A binder for this site has to suit two kinds of chemistry at once: a largely nonpolar helix presenting tryptophan, proline and methionine, and a polar loop and strand offering charge and hydrogen bonds. The target is a cupin domain-containing protein from Minwuia, and the binder is a nanobody. The structures and binding effects described here are plausible, but all are computed and none is measured.

Target sequence: MAMTEHARATADACYMIDTGAQRFRAHDTADFWPKMMAGEIEGEALVSFFRMESDFPHWEMHPEGDELFVLHSGEIKVVLEQDGAETVFRLKARQTCVIPRGAWHFAYCVAPGDLTVITFGEGTQHRAVDGAPGTAA

Starting nanobody: QVQLVESGGALVQPGGSLRLSCAASGFTDDSILYRWYRQAPGKEREWVAGMLTFLDLTSYEDSVKGRFTISRDDARNTVYLQMNSLKPEDTAVYYCNVKGSKDYWGQGTQVTVSS

This is the structural model for those sequences.
Amino acid sequence: MAMTEHARATADACYMIDTGAQRFRAHDTADFWPKMMAGEIEGEALVSFFRMESDFPHWEMHPEGDELFVLHSGEIKVVLEQDGAETVFRLKARQTCVIPRGAWHFAYCVAPGDLTVITFGEGTQHRAVDGAPGTAA
Amino acid sequence: QVQLVESGGALVQPGGSLRLSCAASGFTDDSILYRWYRQAPGKEREWVAGMLTFLDLTSYEDSVKGRFTISRDDARNTVYLQMNSLKPEDTAVYYCNVKGSKDYWGQGTQVTVSS
Repeated sequence: MAMTEHARATADACYMIDTGAQRFRAHDTADFWPKMMAGEIEGEALVSFFRMESDFPHWEMHPEGDELFVLHSGEIKVVLEQDGAETVFRLKARQTCVIPRGAWHFAYCVAPGDLTVITFGEGTQHRAVDGAPGTAA
Repeated sequence: QVQLVESGGALVQPGGSLRLSCAASGFTDDSILYRWYRQAPGKEREWVAGMLTFLDLTSYEDSVKGRFTISRDDARNTVYLQMNSLKPEDTAVYYCNVKGSKDYWGQGTQVTVSS
């Protein structure tokens, strides 16, 4: 990796927050998951940058930590499922929300936009989407 | 109770092939990261191959690229490691790993490559 540039495009980079070393550790987006699979990633939380153009493909749940959404543009509809209860709300441009640890979450793309996600993702699980979450009458 | 059971380890000659299986049971959700590790006598356990299901991504340690293939049969909840062109340095106990809410490990299966 060439590290001579100080500014990185969000499509090209993600960052691990390493609280023990008090560092942001930059990774190429293309290399991150191979390195994660190999056990070569240090840090506790991942900062990711997404262009949202479609609904989330799965439900996700992070049992060991929270997840922060920062929506820069567009609009999504977030569905949370926790302790047998369902919460539905919209997240609009320049809003944020916290996905609590242990909550299953899913999102519809209401309008395309850019989303930053910060995830304490140890132990993340996913499950298939059945039916239409968050639309019960 | 979560269980991982590896099978398929054997004694083979150099250049041979083996297919390892890892049968998973007791999971109540879909796991997203499947890995194979190996450990030769007197050495540290090392990562061999991984699969991230939600991105359809696979990755391999450099020494096994082109020779080993990780795959999954969703219907049988089984992960495979196809090992071709085996070399003596591939001799090890091979472990299946599934990373969900915590790491789950199998007991290992012995692969021996010797002429």

Numbering runs sequentially along each chain, not by an antibody scheme. The target's helix includes W33, P34 and M37, and its polar stretch runs from E122 to H126. Every change is in the nanobody, and each candidate is compared with the parent, the best design so far.

What does S59F, in CDR2, do? Predicted binding is reduced. The serine rests against target P34 and M37, whereas the phenylalanine candidate has no reliable modelled pose. A ring could suit such nonpolar neighbours, but there may be too little room for it.

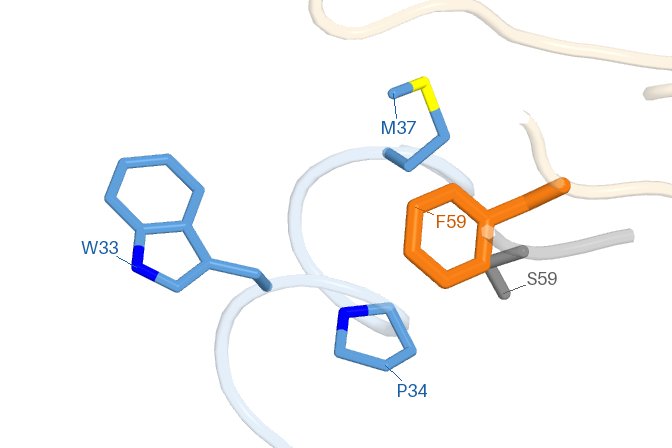
S59F beside target W33, P34 and M37, with the old side chain gray, the new one orange and target residues blue. Only one of the repeated predictions is pictured each time, with dashes for its possible hydrogen bonds; the description keeps to bonds found in a majority of the models.

How does S31Y, in CDR1, fare? Predicted affinity is essentially unchanged. The serine has no consistent partner, and the tyrosine only grazes target Q125. Contacts appear between binder G100 and target G123, and binder S101 and target P63, without evident benefit.

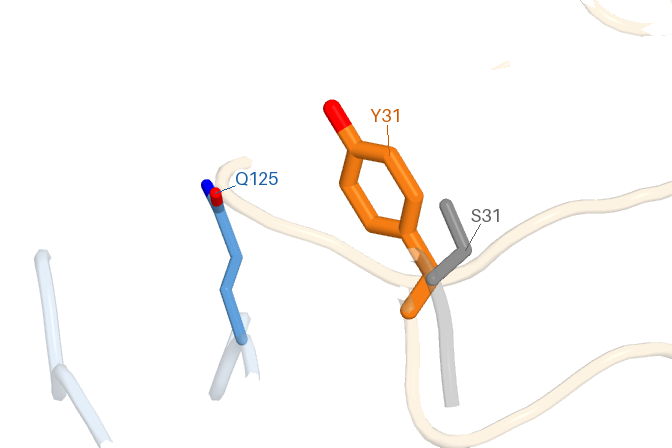
S31Y beside target Q125.

What happens with G50R, in CDR2? The candidate is far less likely to bind, by the model. Glycine just brushes target M37, and with arginine no dependable pose emerges. The absence of a side chain probably leaves space that the helix needs.

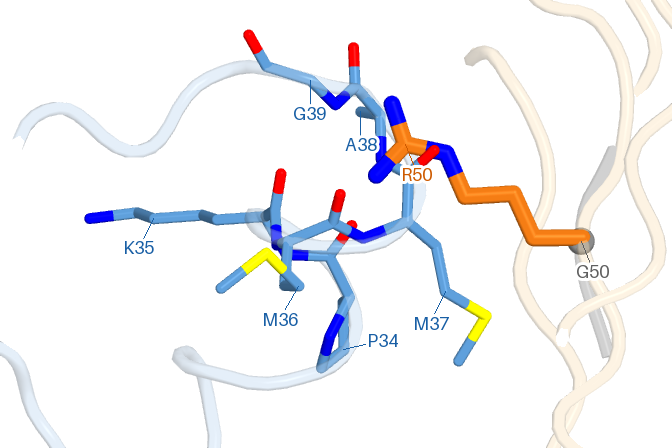
G50R laid onto the parent's pose, with target residues P34 through G39.

Does L55I, also in CDR2, matter? It leaves predicted binding about the same. Both isomers lie against target W33, suggesting that this contact accepts nonpolar carbon with either branching pattern.

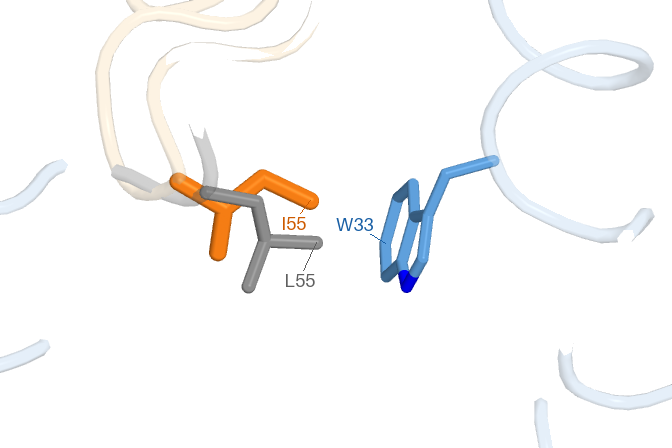
L55I beside target W33.

What of I32T+S59R, spanning CDR1 and CDR2? The pair is expected to hurt. In the parent, I32 lies against target T124 and H126, and S59 against the helix; the candidate cannot be placed with confidence. Either the smaller, more polar threonine or the long, charged arginine could be responsible.

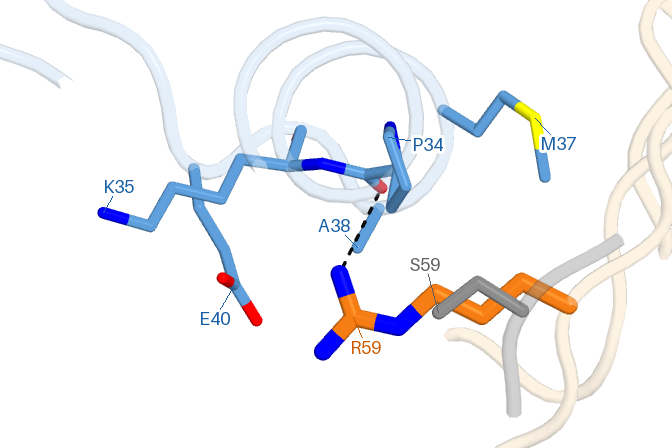
S59R with target P34, K35, M37, A38 and E40.

How does R35K, in CDR1, compare? Predicted affinity holds steady. Lysine keeps the charge and, like arginine, lies against target M37. The hydrocarbon stem they share may be what counts here.

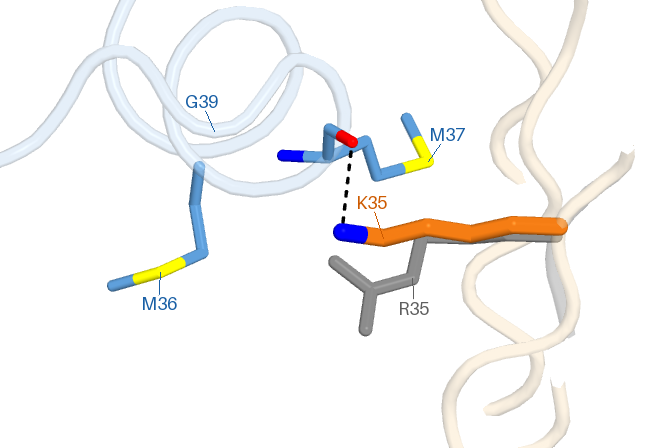
R35K with target M36, M37 and G39.

What follows from S101L, in CDR3? There is no clear shift in predicted binding. The serine's backbone hydrogen bond to target G123 gives way to leucine packing against target P63 and Q125, plausibly an even trade.

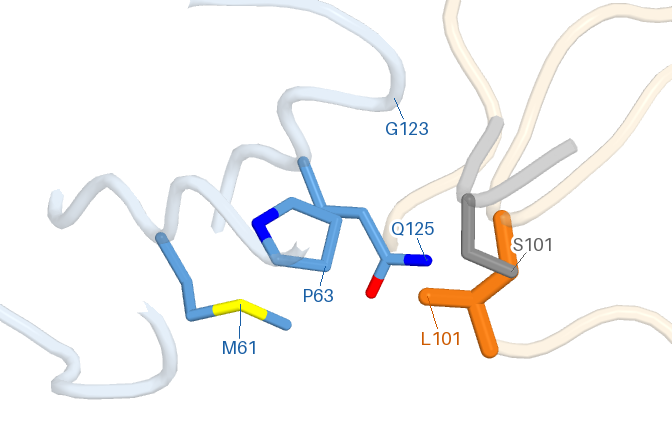
S101L with target M61, P63, G123 and Q125.

Where does D29I+S59R lead? Predicted affinity is lower. D29, in CDR1, only skims target H126, while S59 sits against the helix, and the candidate's pose is uncertain. Arginine at 59 recurs and is the likelier cause, though it is not tested alone.

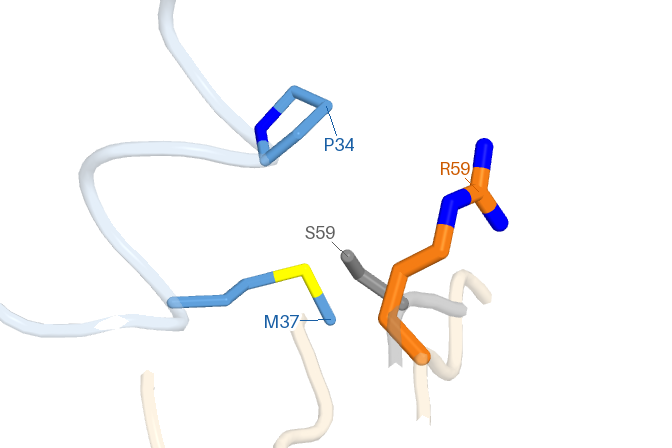
S59R with target P34 and M37.

And D29N+S59M? By the model, this candidate is less likely to bind, and it has no trustworthy pose. Asparagine removes a charge at the edge of the interface, while methionine puts a flexible, neutral chain where serine meets target P34 and M37. Crowding at 59 would fit, but the two effects cannot be separated.

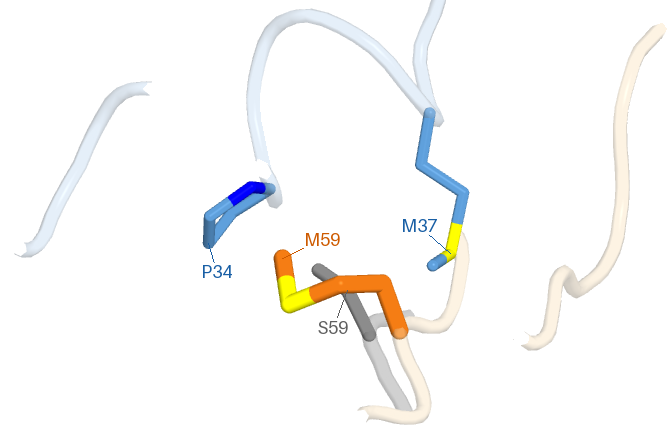
S59M with target P34 and M37.

What does G50K do? Predicted binding is greatly reduced. As with arginine, no reliable pose remains once the glycine beside target M37 is replaced. Both replacements are long and positive, so bulk, buried charge or both may explain it.

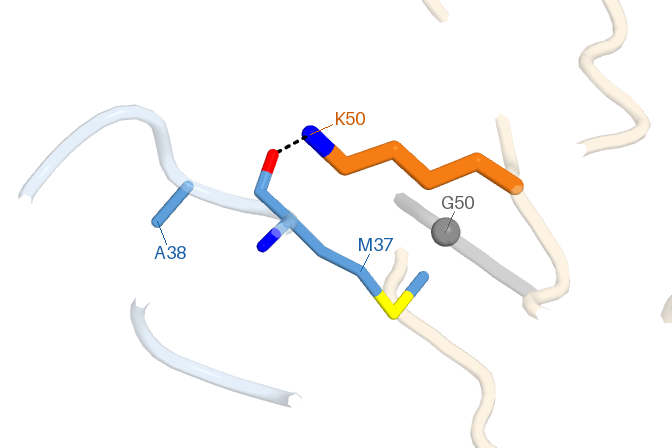
G50K with target M37 and A38.

How does F54W, in CDR2, fare? Predicted binding is improved, and this candidate becomes the parent. Phenylalanine touches target W33, while the larger indole reaches both W33 and H126, linking helix and strand. CDR1 adjusts too: binder S31 now lies against target H126 and hydrogen-bonds to its backbone, while binder I32 loses target T124 and H126.

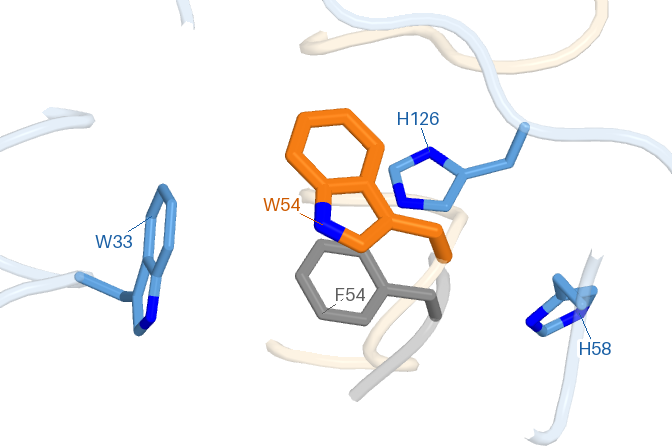
F54W with target W33, H58 and H126.

What comes of D30S+L57M, in CDR1 and CDR2? Predicted affinity is higher, and both changes are carried forward. In this parent D30 barely reaches target H126, whereas serine hydrogen-bonds to its backbone. Methionine keeps leucine's contacts with target W33 and M37 and adds P34, perhaps because an unbranched chain follows the helix better. Binder S31 also gains a backbone hydrogen bond to target Q125. Neither change can be credited alone.

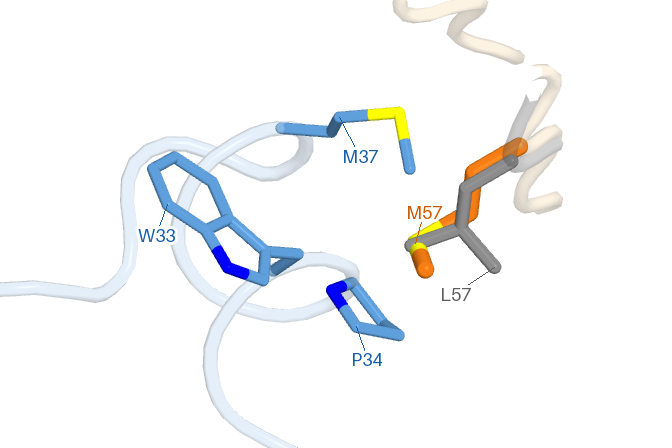
L57M with target W33, P34 and M37.

What is the effect of S101I? It is expected to help, and the isoleucine is kept. Here serine only grazes target G123 and Q125, while isoleucine settles against P63 and Q125. Leucine reaches the same residues without a gain, but in a parent whose serine has a hydrogen bond to lose. Either that context or isoleucine's shape could explain the difference.

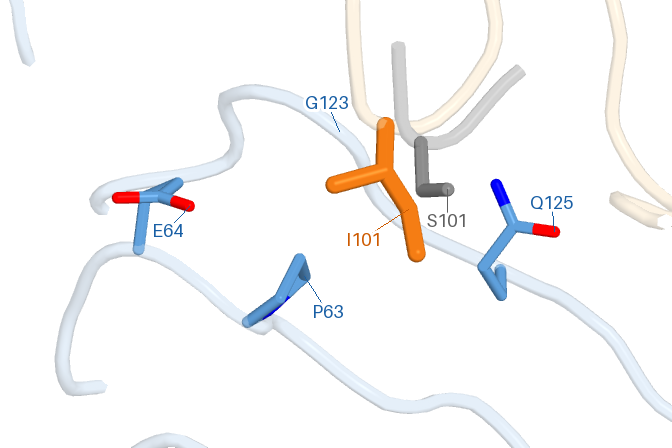
S101I with target P63, E64, G123 and Q125.

What happens on reverting with W54F? Predicted affinity falls, so tryptophan stays. Phenylalanine now touches both target W33 and H126, so reaching both is not the whole explanation. Binder I32 regains H126, but binder S31 loses its contacts with target Q125 and its hydrogen bond to the H126 backbone. The larger ring may help position CDR1.

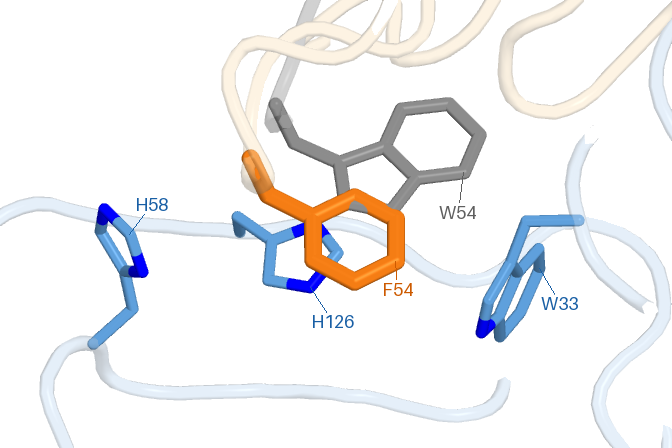
W54F with target W33, H58 and H126.

How does R35I+S59V compare? The model makes it much less likely to bind, and its pose is unreliable. In this parent R35 hydrogen-bonds to the backbone of target M36 and M37, which isoleucine's side chain cannot do. Valine adds a branch where S59 meets target P34 and M37. Either could contribute.

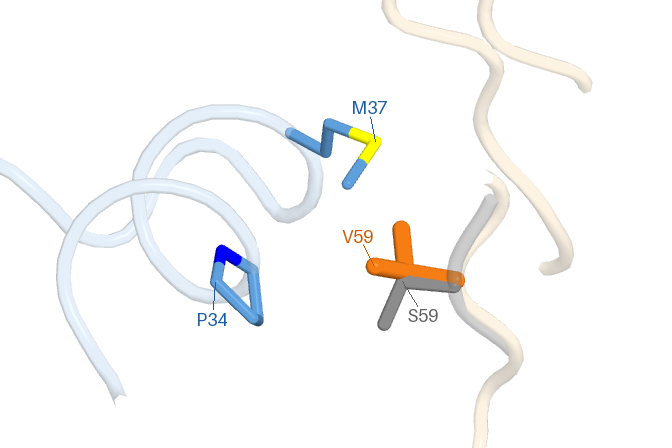
S59V laid onto the parent's pose, with target P34 and M37.

What about S31A+I32E, neighbours in CDR1? Together they improve predicted binding, giving a new parent. Alanine gives up the serine's hydrogen bonds to target Q125 and H126, and binder S30 loses its bond to H126. Glutamate, replacing an isoleucine with no steady contact left, lies against Q125 and H126 and hydrogen-bonds to H126, including its backbone. A carboxylate suits this polar strand, though neither change is tested alone.

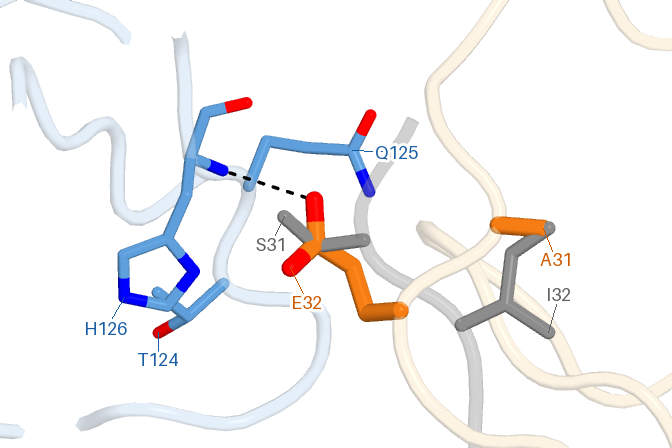
S31A+I32E with target T124, Q125 and H126.

What does G100W, in CDR3, do? Predicted affinity is far lower. Glycine lightly touches target G123 and Q125, while tryptophan presses against Q125 and hydrogen-bonds to it. However, binder S30 loses a backbone hydrogen bond to that residue, and binder I101 loses its packing there. The ring may displace better-suited partners or strain the loop.

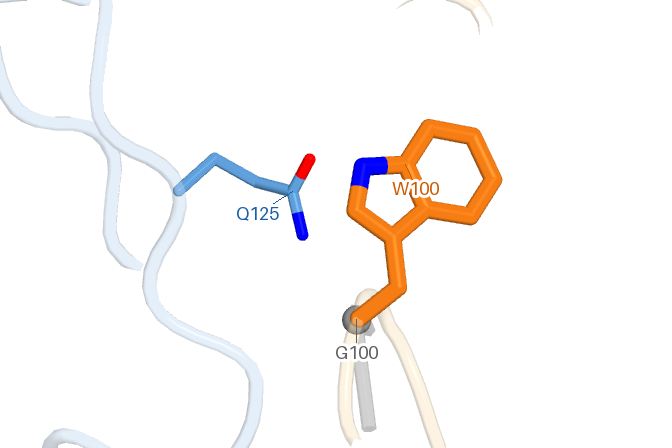
G100W beside target Q125.

The best design overall carries D30S+S31A+I32E+F54W+L57M+S101I. It has a confidently modelled interface and is predicted to bind far better than the start.

Final nanobody: QVQLVESGGALVQPGGSLRLSCAASGFTDSAELYRWYRQAPGKEREWVAGMLTWLDMTSYEDSVKGRFTISRDDARNTVYLQMNSLKPEDTAVYYCNVKGIKDYWGQGTQVTVSS

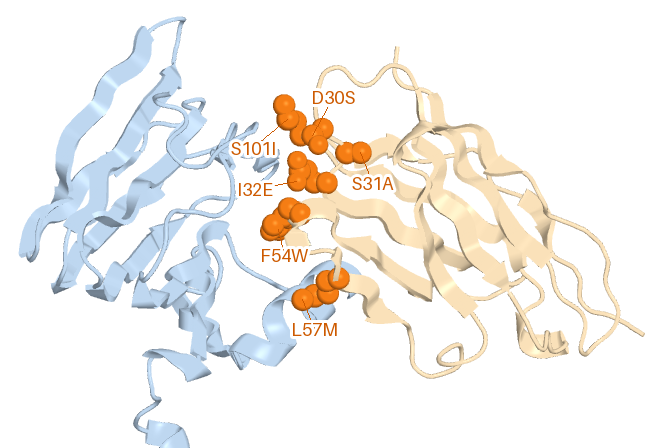
The final complex, with the target pale blue, the binder pale orange and side chains that differ from the start as orange spheres.

What, then, does this target want? On the helix, the predictions favor close, mostly nonpolar packing. Binder L33, R35, W47, L52 and M57 surround target M37, with R35 and framework W47 also hydrogen-bonding to its backbone. Binder L52, W54, L55 and M57 cover target W33. Tryptophan is preferred to phenylalanine at 54, while isoleucine at 55 and lysine at 35 are tolerated in the starting design.

Along the polar stretch, the predictions favor hydrogen-bonding partners: binder E32, introduced with A31, at target H126, and binder S30 at target Q125. Binder K99 keeps a salt bridge to target E122, though it is never varied, and I101 supplies nonpolar packing against target P63 and Q125.

The predictions also favor keeping binder G50, S59 and G100 small. Avoid long, positive side chains at 50 and tryptophan at 100. Every candidate with a larger residue at 59 has reduced predicted binding, although only phenylalanine is tested alone.